The target is a NIPSNAP domain-containing protein from an unclassified Mesorhizobium, possibly a single domain of it: MTGVVVIQIHHLRSGAEADFAGNFETDAVPVLIGASGRLLGAFITEHAENSFPRLPVRLSENVFIAVTGFDSPEAHASYEAAVAASPQWQAADVTWRTETLRLTPTSQSLLR

The starting binder is a 125-residue nanobody: QVQLVESGGGSVQAGGSLRLSCAASGYTSGISIMGWFRQAPGKEREGVAALSVKKGSTYYADSVKGRFTVSLDNAKNTVYLQMNSLKPEDTALYYCAAYEIVFRGGVMPLEYEYWGQGTQVTVSA

Computed backbone of the complex, before any changes:
Amino acid sequence: MTGVVVIQIHHLRSGAEADFAGNFETDAVPVLIGASGRLLGAFITEHAENSFPRLPVRLSENVFIAVTGFDSPEAHASYEAAVAASPQWQAADVTWRTETLRLTPTSQSLLR
Amino acid sequence: QVQLVESGGGSVQAGGSLRLSCAASGYTSGISIMGWFRQAPGKEREGVAALSVKKGSTYYADSVKGRFTVSLDNAKNTVYLQMNSLKPEDTALYYCAAYEIVFRGGVMPLEYEYWGQGTQVTVSA
């Protein structure tokens, strides 16, 4: 049983989504797995070509969302420390905001 | 569909070196990450080192940084763990693991994980 689930939302510059996802796979996921975390899912914004301008599409919202699992809050903290120290994982050039939510079966708290 | 076979374990005195090998066979083209884990008696399994197959990016646990090196020989589908300056605390059963991550339509889940049977490393004082 995974003790905590973490949802991390990276807000990206337009057009950076595919490269960010690739770098996450190659540079962050080895750290995640090595720290005994699990990748539960990762999602990017899907930008459909807009042939009908009445659709309410927020084209400026480019996100990469990672959903990860950890046995404890401490394991999540270890992963965060390891990615922060990683010379390979460098998200800052293409992100302008990152939001993190940590969910447990009995917790309603949000991580900031 | 993927089989992992570890080798290279054994007994060594503190300060010595060992090189572990993990040969992957079967349908290996989908493996994106390979790694090494260890479990000492009475302790939980812990990650030791991991490597991205595509880019070669590496992870090391703090307890092994500077002493252990993970590497990959793509031609042989074999990942290695070079262990230098071994300490009695490194005594454990060492496992190789391989992970297949699949990106589909904006979703990138961890699809499969594969484990070897382990190879014993014993470091005497």

The site has a helical part and a strand part. The binder's CDR1 and CDR2 lie against the helical part, which offers acidic E25 and D27 beside a nonpolar patch around P30 and I33. CDR3 reaches the strand and pairs its backbone with target A42 and I44. Numbering is sequential along each chain and follows no antibody scheme. Nothing here is measured: structures and effects on binding are all model predictions.

Candidate 1 makes the binder changes I33V and F103M. Binder I33 in CDR1 rests on target V29, P30 and I33, and F103 in CDR3 on target I44. It ranks better than the start and becomes the current lead. V33 keeps target P30 and I33 but loses V29, while M103 lies against target A42. A smaller or more flexible side chain may fit more easily, though neither change is tested alone.

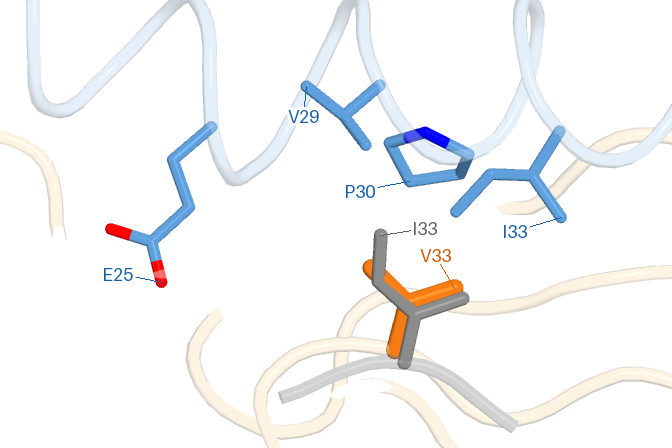
Binder I33V, with the old side chain gray, the new one orange, and target E25, V29, P30 and I33 blue. The close-ups each come from a single predicted structure, whose polar contacts are dashed; a bond that most other predictions lack is treated as absent in the text.

Candidate 2 combines V33I, S57K and V107G. V33 touches target P30 and I33, S57 in CDR2 hydrogen-bonds to target D27 and touches Q88, and V107 in CDR3 meets target F43. It comes out far behind in the prediction, with no reliable binding position. Losing the serine's bond or the valine's packing could be responsible.

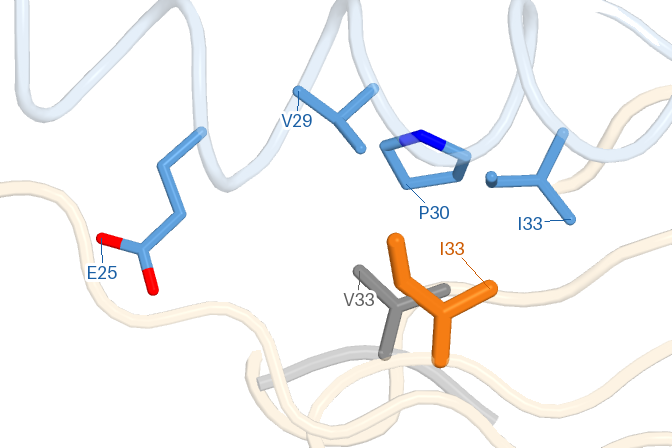
V33I beside target V29, P30 and I33.

Candidate 3 pairs S57N, at the hydrogen bond to target D27, with M103L, at the contact with target A42. The predicted effect is strongly negative, and the binder's placement is uncertain. Both changes broadly preserve polarity, so shape may matter.

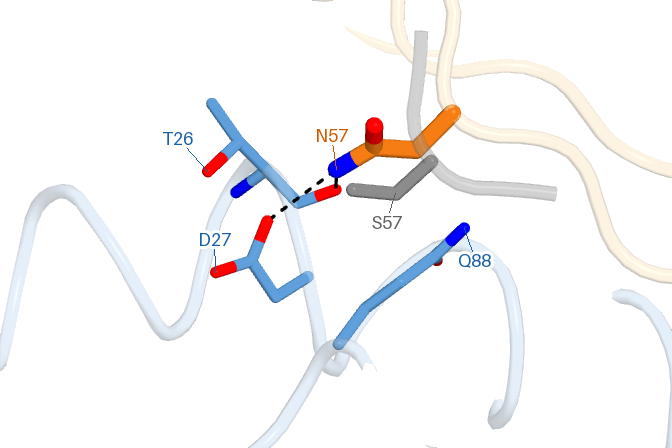
S57N beside target T26, D27 and Q88.

Candidate 4 alters CDR3 with Y99I, M103F and M108Y. Y99 touches target I33, M103 touches target A42, and M108 pairs with that alanine's backbone. It ranks far worse and yields no dependable complex. The start accommodates F103, which casts more suspicion on the other two changes.

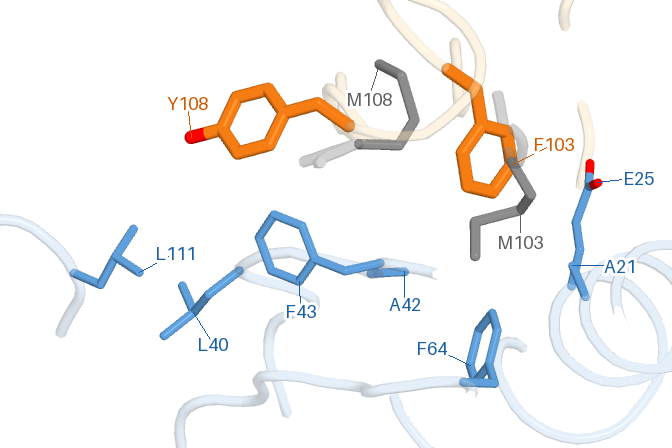
M108Y and M103F near target E25, A42, F43 and F64.

Candidate 5 carries I101K and G105I, both in CDR3. I101 rests on target V29, while G105 has no lasting contact. It falls far behind in the prediction, without a settled position. Burying a charge or stiffening the loop may be the cost.

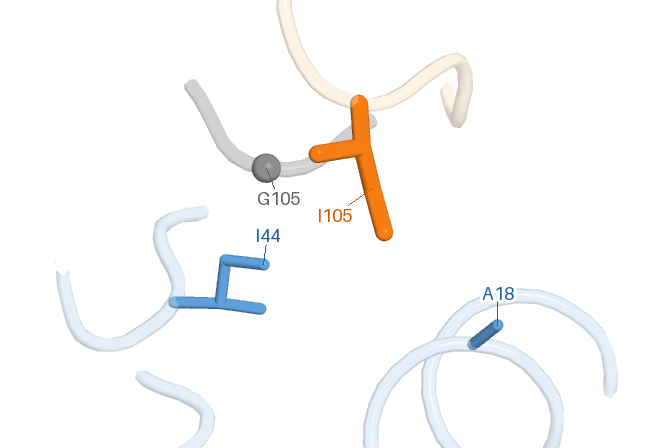
G105I near target A18 and I44.

Candidate 6 introduces Y59I, I101V and M108Q. Y59 in CDR2 covers target V31 and G34, I101 meets target V29, and M108 pairs with target A42. It ranks far worse and cannot be placed reliably. Smaller or more polar side chains plausibly weaken the nonpolar packing.

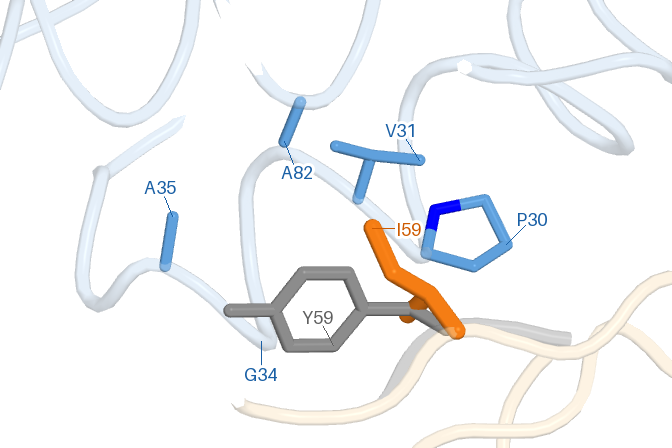
Y59I laid onto the earlier design's pose, near target V31, G34 and A35.

Candidate 7 changes CDR2 with T58R and Y59H. T58 grazes target Q88, and Y59 lies over target V31 and G34. The predicted effect is large and negative, leaving the complex undefined. Histidine may cover the patch poorly, or arginine may crowd its edge.

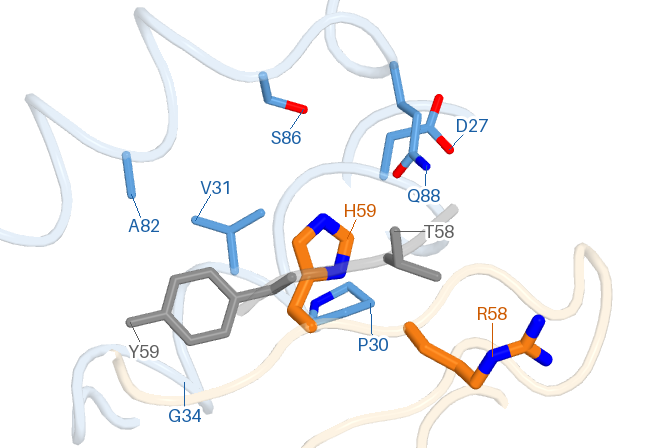
Y59H and T58R near target V31, G34 and Q88.

Candidate 8 makes K54N and Y59W. K54 in CDR2 forms a salt bridge with target E25 and touches T26, while Y59 covers target V31 and G34. It ranks far worse. W59 keeps both contacts, but N54 loses the bridge and only brushes T26. The lost charge is a likely cause, although tryptophan's bulk may contribute.

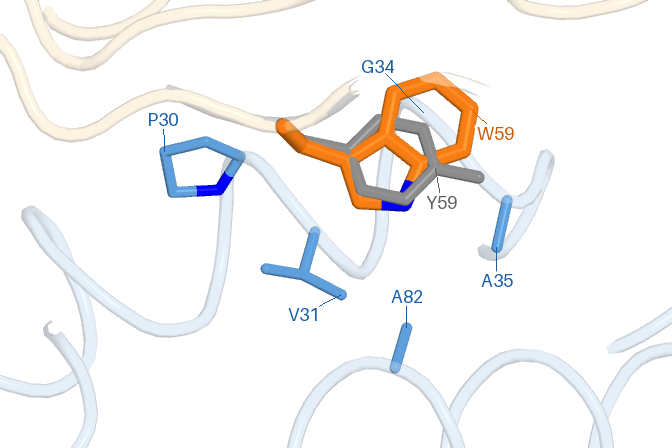
Y59W beside target P30, V31 and G34.

Candidate 9 brings L51I in CDR2 together with L110T and E111P in CDR3. L51 grazes target P30, L110 grazes target L39, and E111 has no regular partner. It comes out ahead in the prediction and becomes the current lead. T110 hydrogen-bonds to the backbone of target L39 and L40, and P111 rests on L39. Binder M108 gains target F24 and L39, while I101 loses target V29. Threonine's hydroxyl and proline's rigidity probably anchor CDR3 along the strand, though the three changes are not separated.

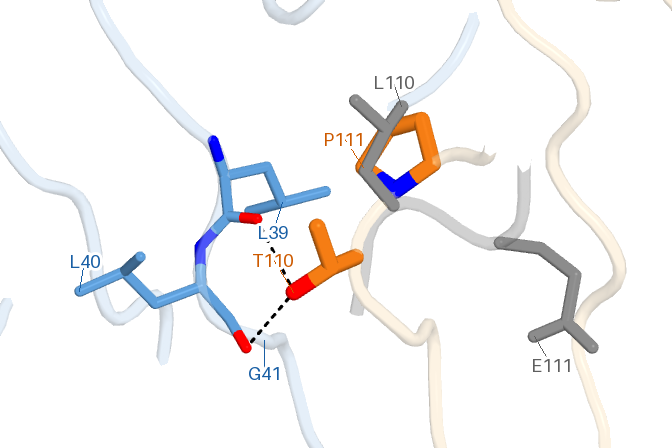
L110T and E111P beside target L39, L40 and G41.

Candidate 10 makes S32T and K54D. S32 in CDR1 hydrogen-bonds to target E25, and K54 bridges to the same glutamate and touches target T26. It ranks far worse than the current lead, with no trustworthy placement. Aspartate may be repelled by E25, and threonine's extra methyl could also interfere.

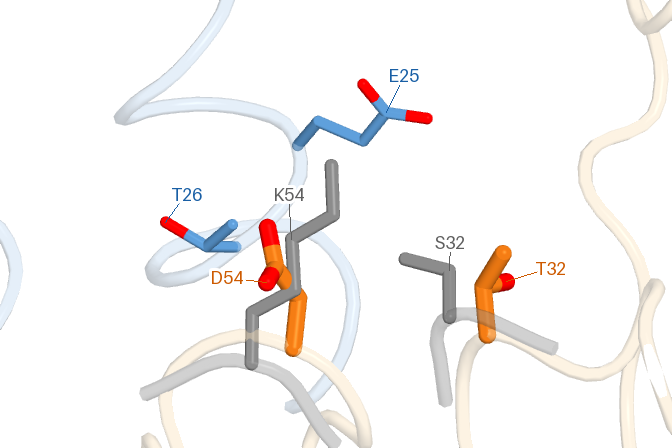
K54D and S32T beside target E25 and T26.

Candidate 11 applies K54F and S57L to the residues that bond to target E25 and D27. The predicted effect is strongly negative, and no clear arrangement emerges. Nonpolar side chains would likely leave these acidic groups short of partners.

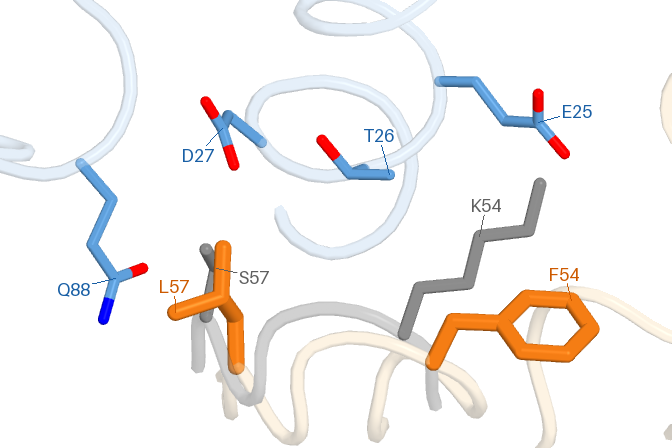
S57L and K54F near target E25, T26, D27 and Q88.

Candidate 12 combines K54P and Y59D. K54 pairs with target E25, and Y59 now spans target V31, G34, A35 and A82. The prediction puts it far behind, with its position unresolved. Proline removes the charge and may distort CDR2, while aspartate seems ill suited to a nonpolar patch.

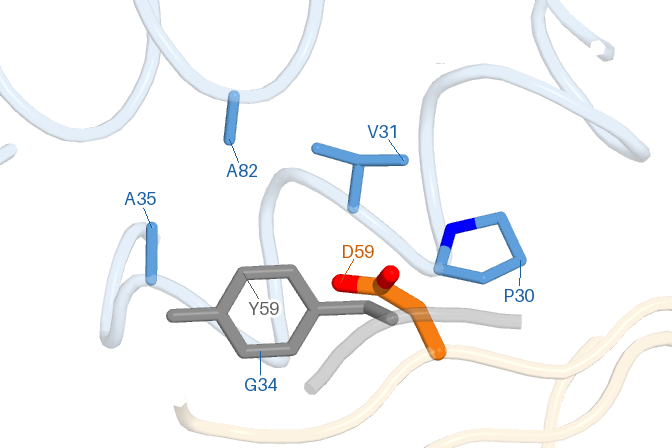
Y59D near target V31, G34, A35 and A82.

Candidate 13 makes G106V and V107I in CDR3. G106 pairs with the backbone of target I44, and V107 rests on target F43. It ranks worse. Both contacts survive, V106 adds packing against target I44 and E46, and I101 regains target V29. However, M108 loses target F24 and L39, and T110 loses its bond to L39. The added bulk may pull the neighbouring stretch out of position.

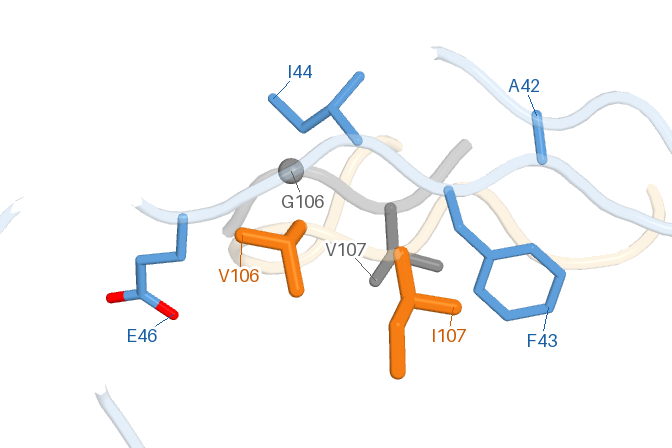
G106V and V107I beside target F43, I44 and E46.

Candidate 14 carries I51L, S52T and Y99F. I51 brushes target P30, S52 in CDR2 hydrogen-bonds to the backbone of target T26, and Y99 meets target I33. It ranks far worse and has no reliable placement. Earlier leads accommodate L51, so crowding at position 52 or loss of the tyrosine hydroxyl seems the likelier cause.

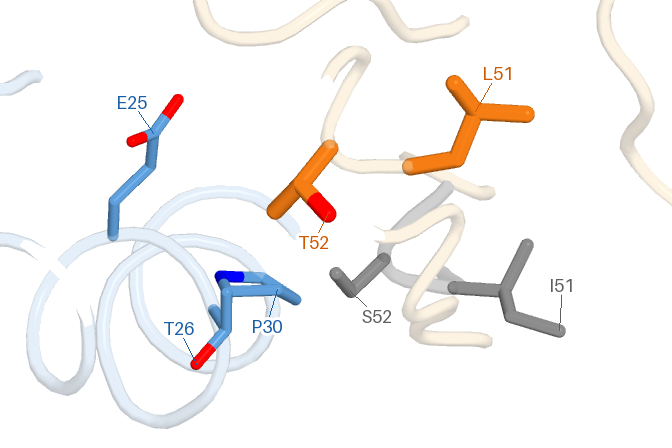
S52T and I51L near target E25, T26 and P30.

Candidate 15 makes G106R and Y112T in CDR3. G106 holds its backbone bond to target I44, and Y112 has no persistent contact. The predicted effect is positive, making this the current lead. R106 keeps the bond, lies along target I44 and E46, and forms a salt bridge with E46, while T112 still lacks a steady partner. Valine at 106 reaches the same residues without a charge, so the bridge is a plausible source of the gain, although Y112T may contribute.

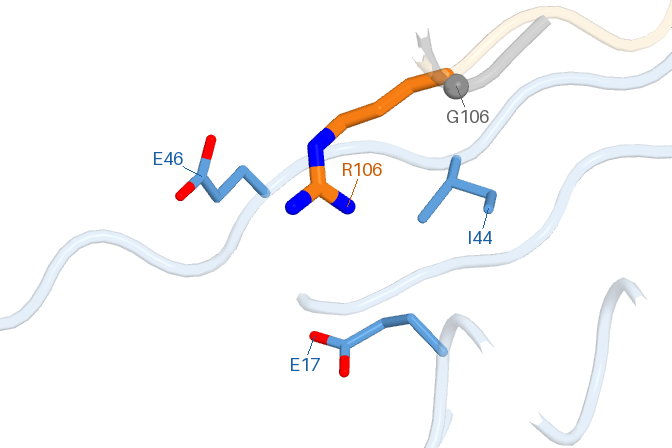
G106R beside target E17, I44 and E46.

Candidate 16 pairs I101K with M108H. I101 now touches target E25, and M108 sits among target F24, E25, L39 and A42. It comes out far behind in the prediction. The binder shifts: K101 still touches E25, but H108 holds no stable contact, S32 loses its bond to E25, and binder R45 approaches the like-charged target R38. Histidine probably fits methionine's largely nonpolar niche poorly, though I101K may share the cost.

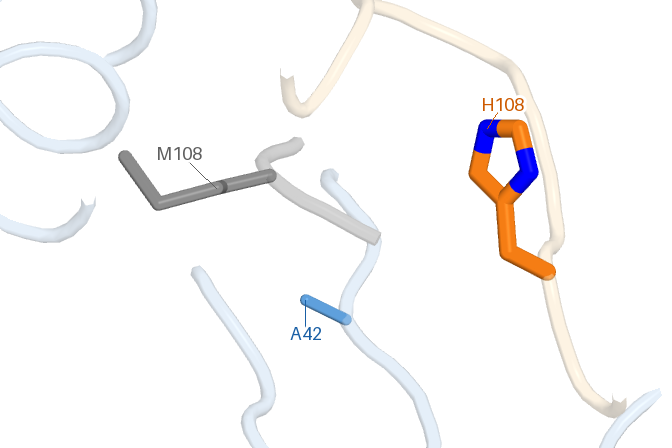
M108H near target A42, with the old binder laid onto the new pose.

Candidate 17 makes S57K, Y59Q and I101T. S57 bonds to target D27, Y59 covers target V31, G34 and A35, and I101 touches target E25. It ranks far worse, and the complex is poorly defined. Lysine may be too long for the serine's place, and the other changes give up nonpolar surface.

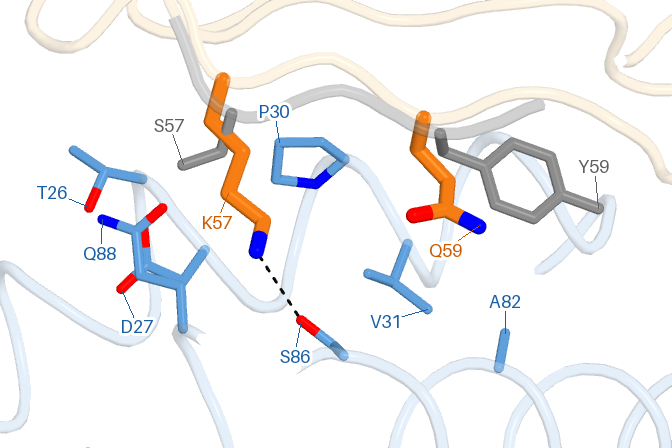
Y59Q and S57K near target D27, V31 and Q88.

The best design is candidate 15, which carries I33V, L51I, F103M, G106R, L110T, E111P and Y112T. It ranks far better than the start, and its interface is predicted with confidence: QVQLVESGGGSVQAGGSLRLSCAASGYTSGISVMGWFRQAPGKEREGVAAISVKKGSTYYADSVKGRFTVSLDNAKNTVYLQMNSLKPEDTALYYCAAYEIVMRGRVMPTPTEYWGQGTQVTVSA

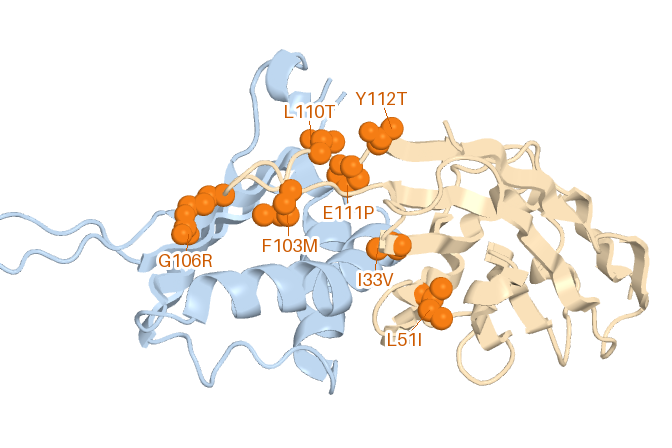
The final complex, with the target pale blue, the binder pale orange, and side chains that differ from the start as orange spheres.

The predictions favor a CDR3 that follows the target strand, with backbone bonds from binder positions 106 and 108 to target I44 and A42. The preferred side chains are arginine at 106 facing target E46, valine at 107 on F43, flexible nonpolar methionine at 108 near F24, and threonine and proline at 110 and 111 beside L39. On the helical part, they favor small hydroxyl groups at binder S32, S52 and S57, positive K54 and K55 near target E25 and D27, and cover for the nonpolar patch from binder V33, F37, Y59 and Y99.

They disfavor removing the charge at binder position 54, enlarging S57, or replacing Y59, I101 or M108. Every candidate combines changes, so these preferences for single positions remain inferences.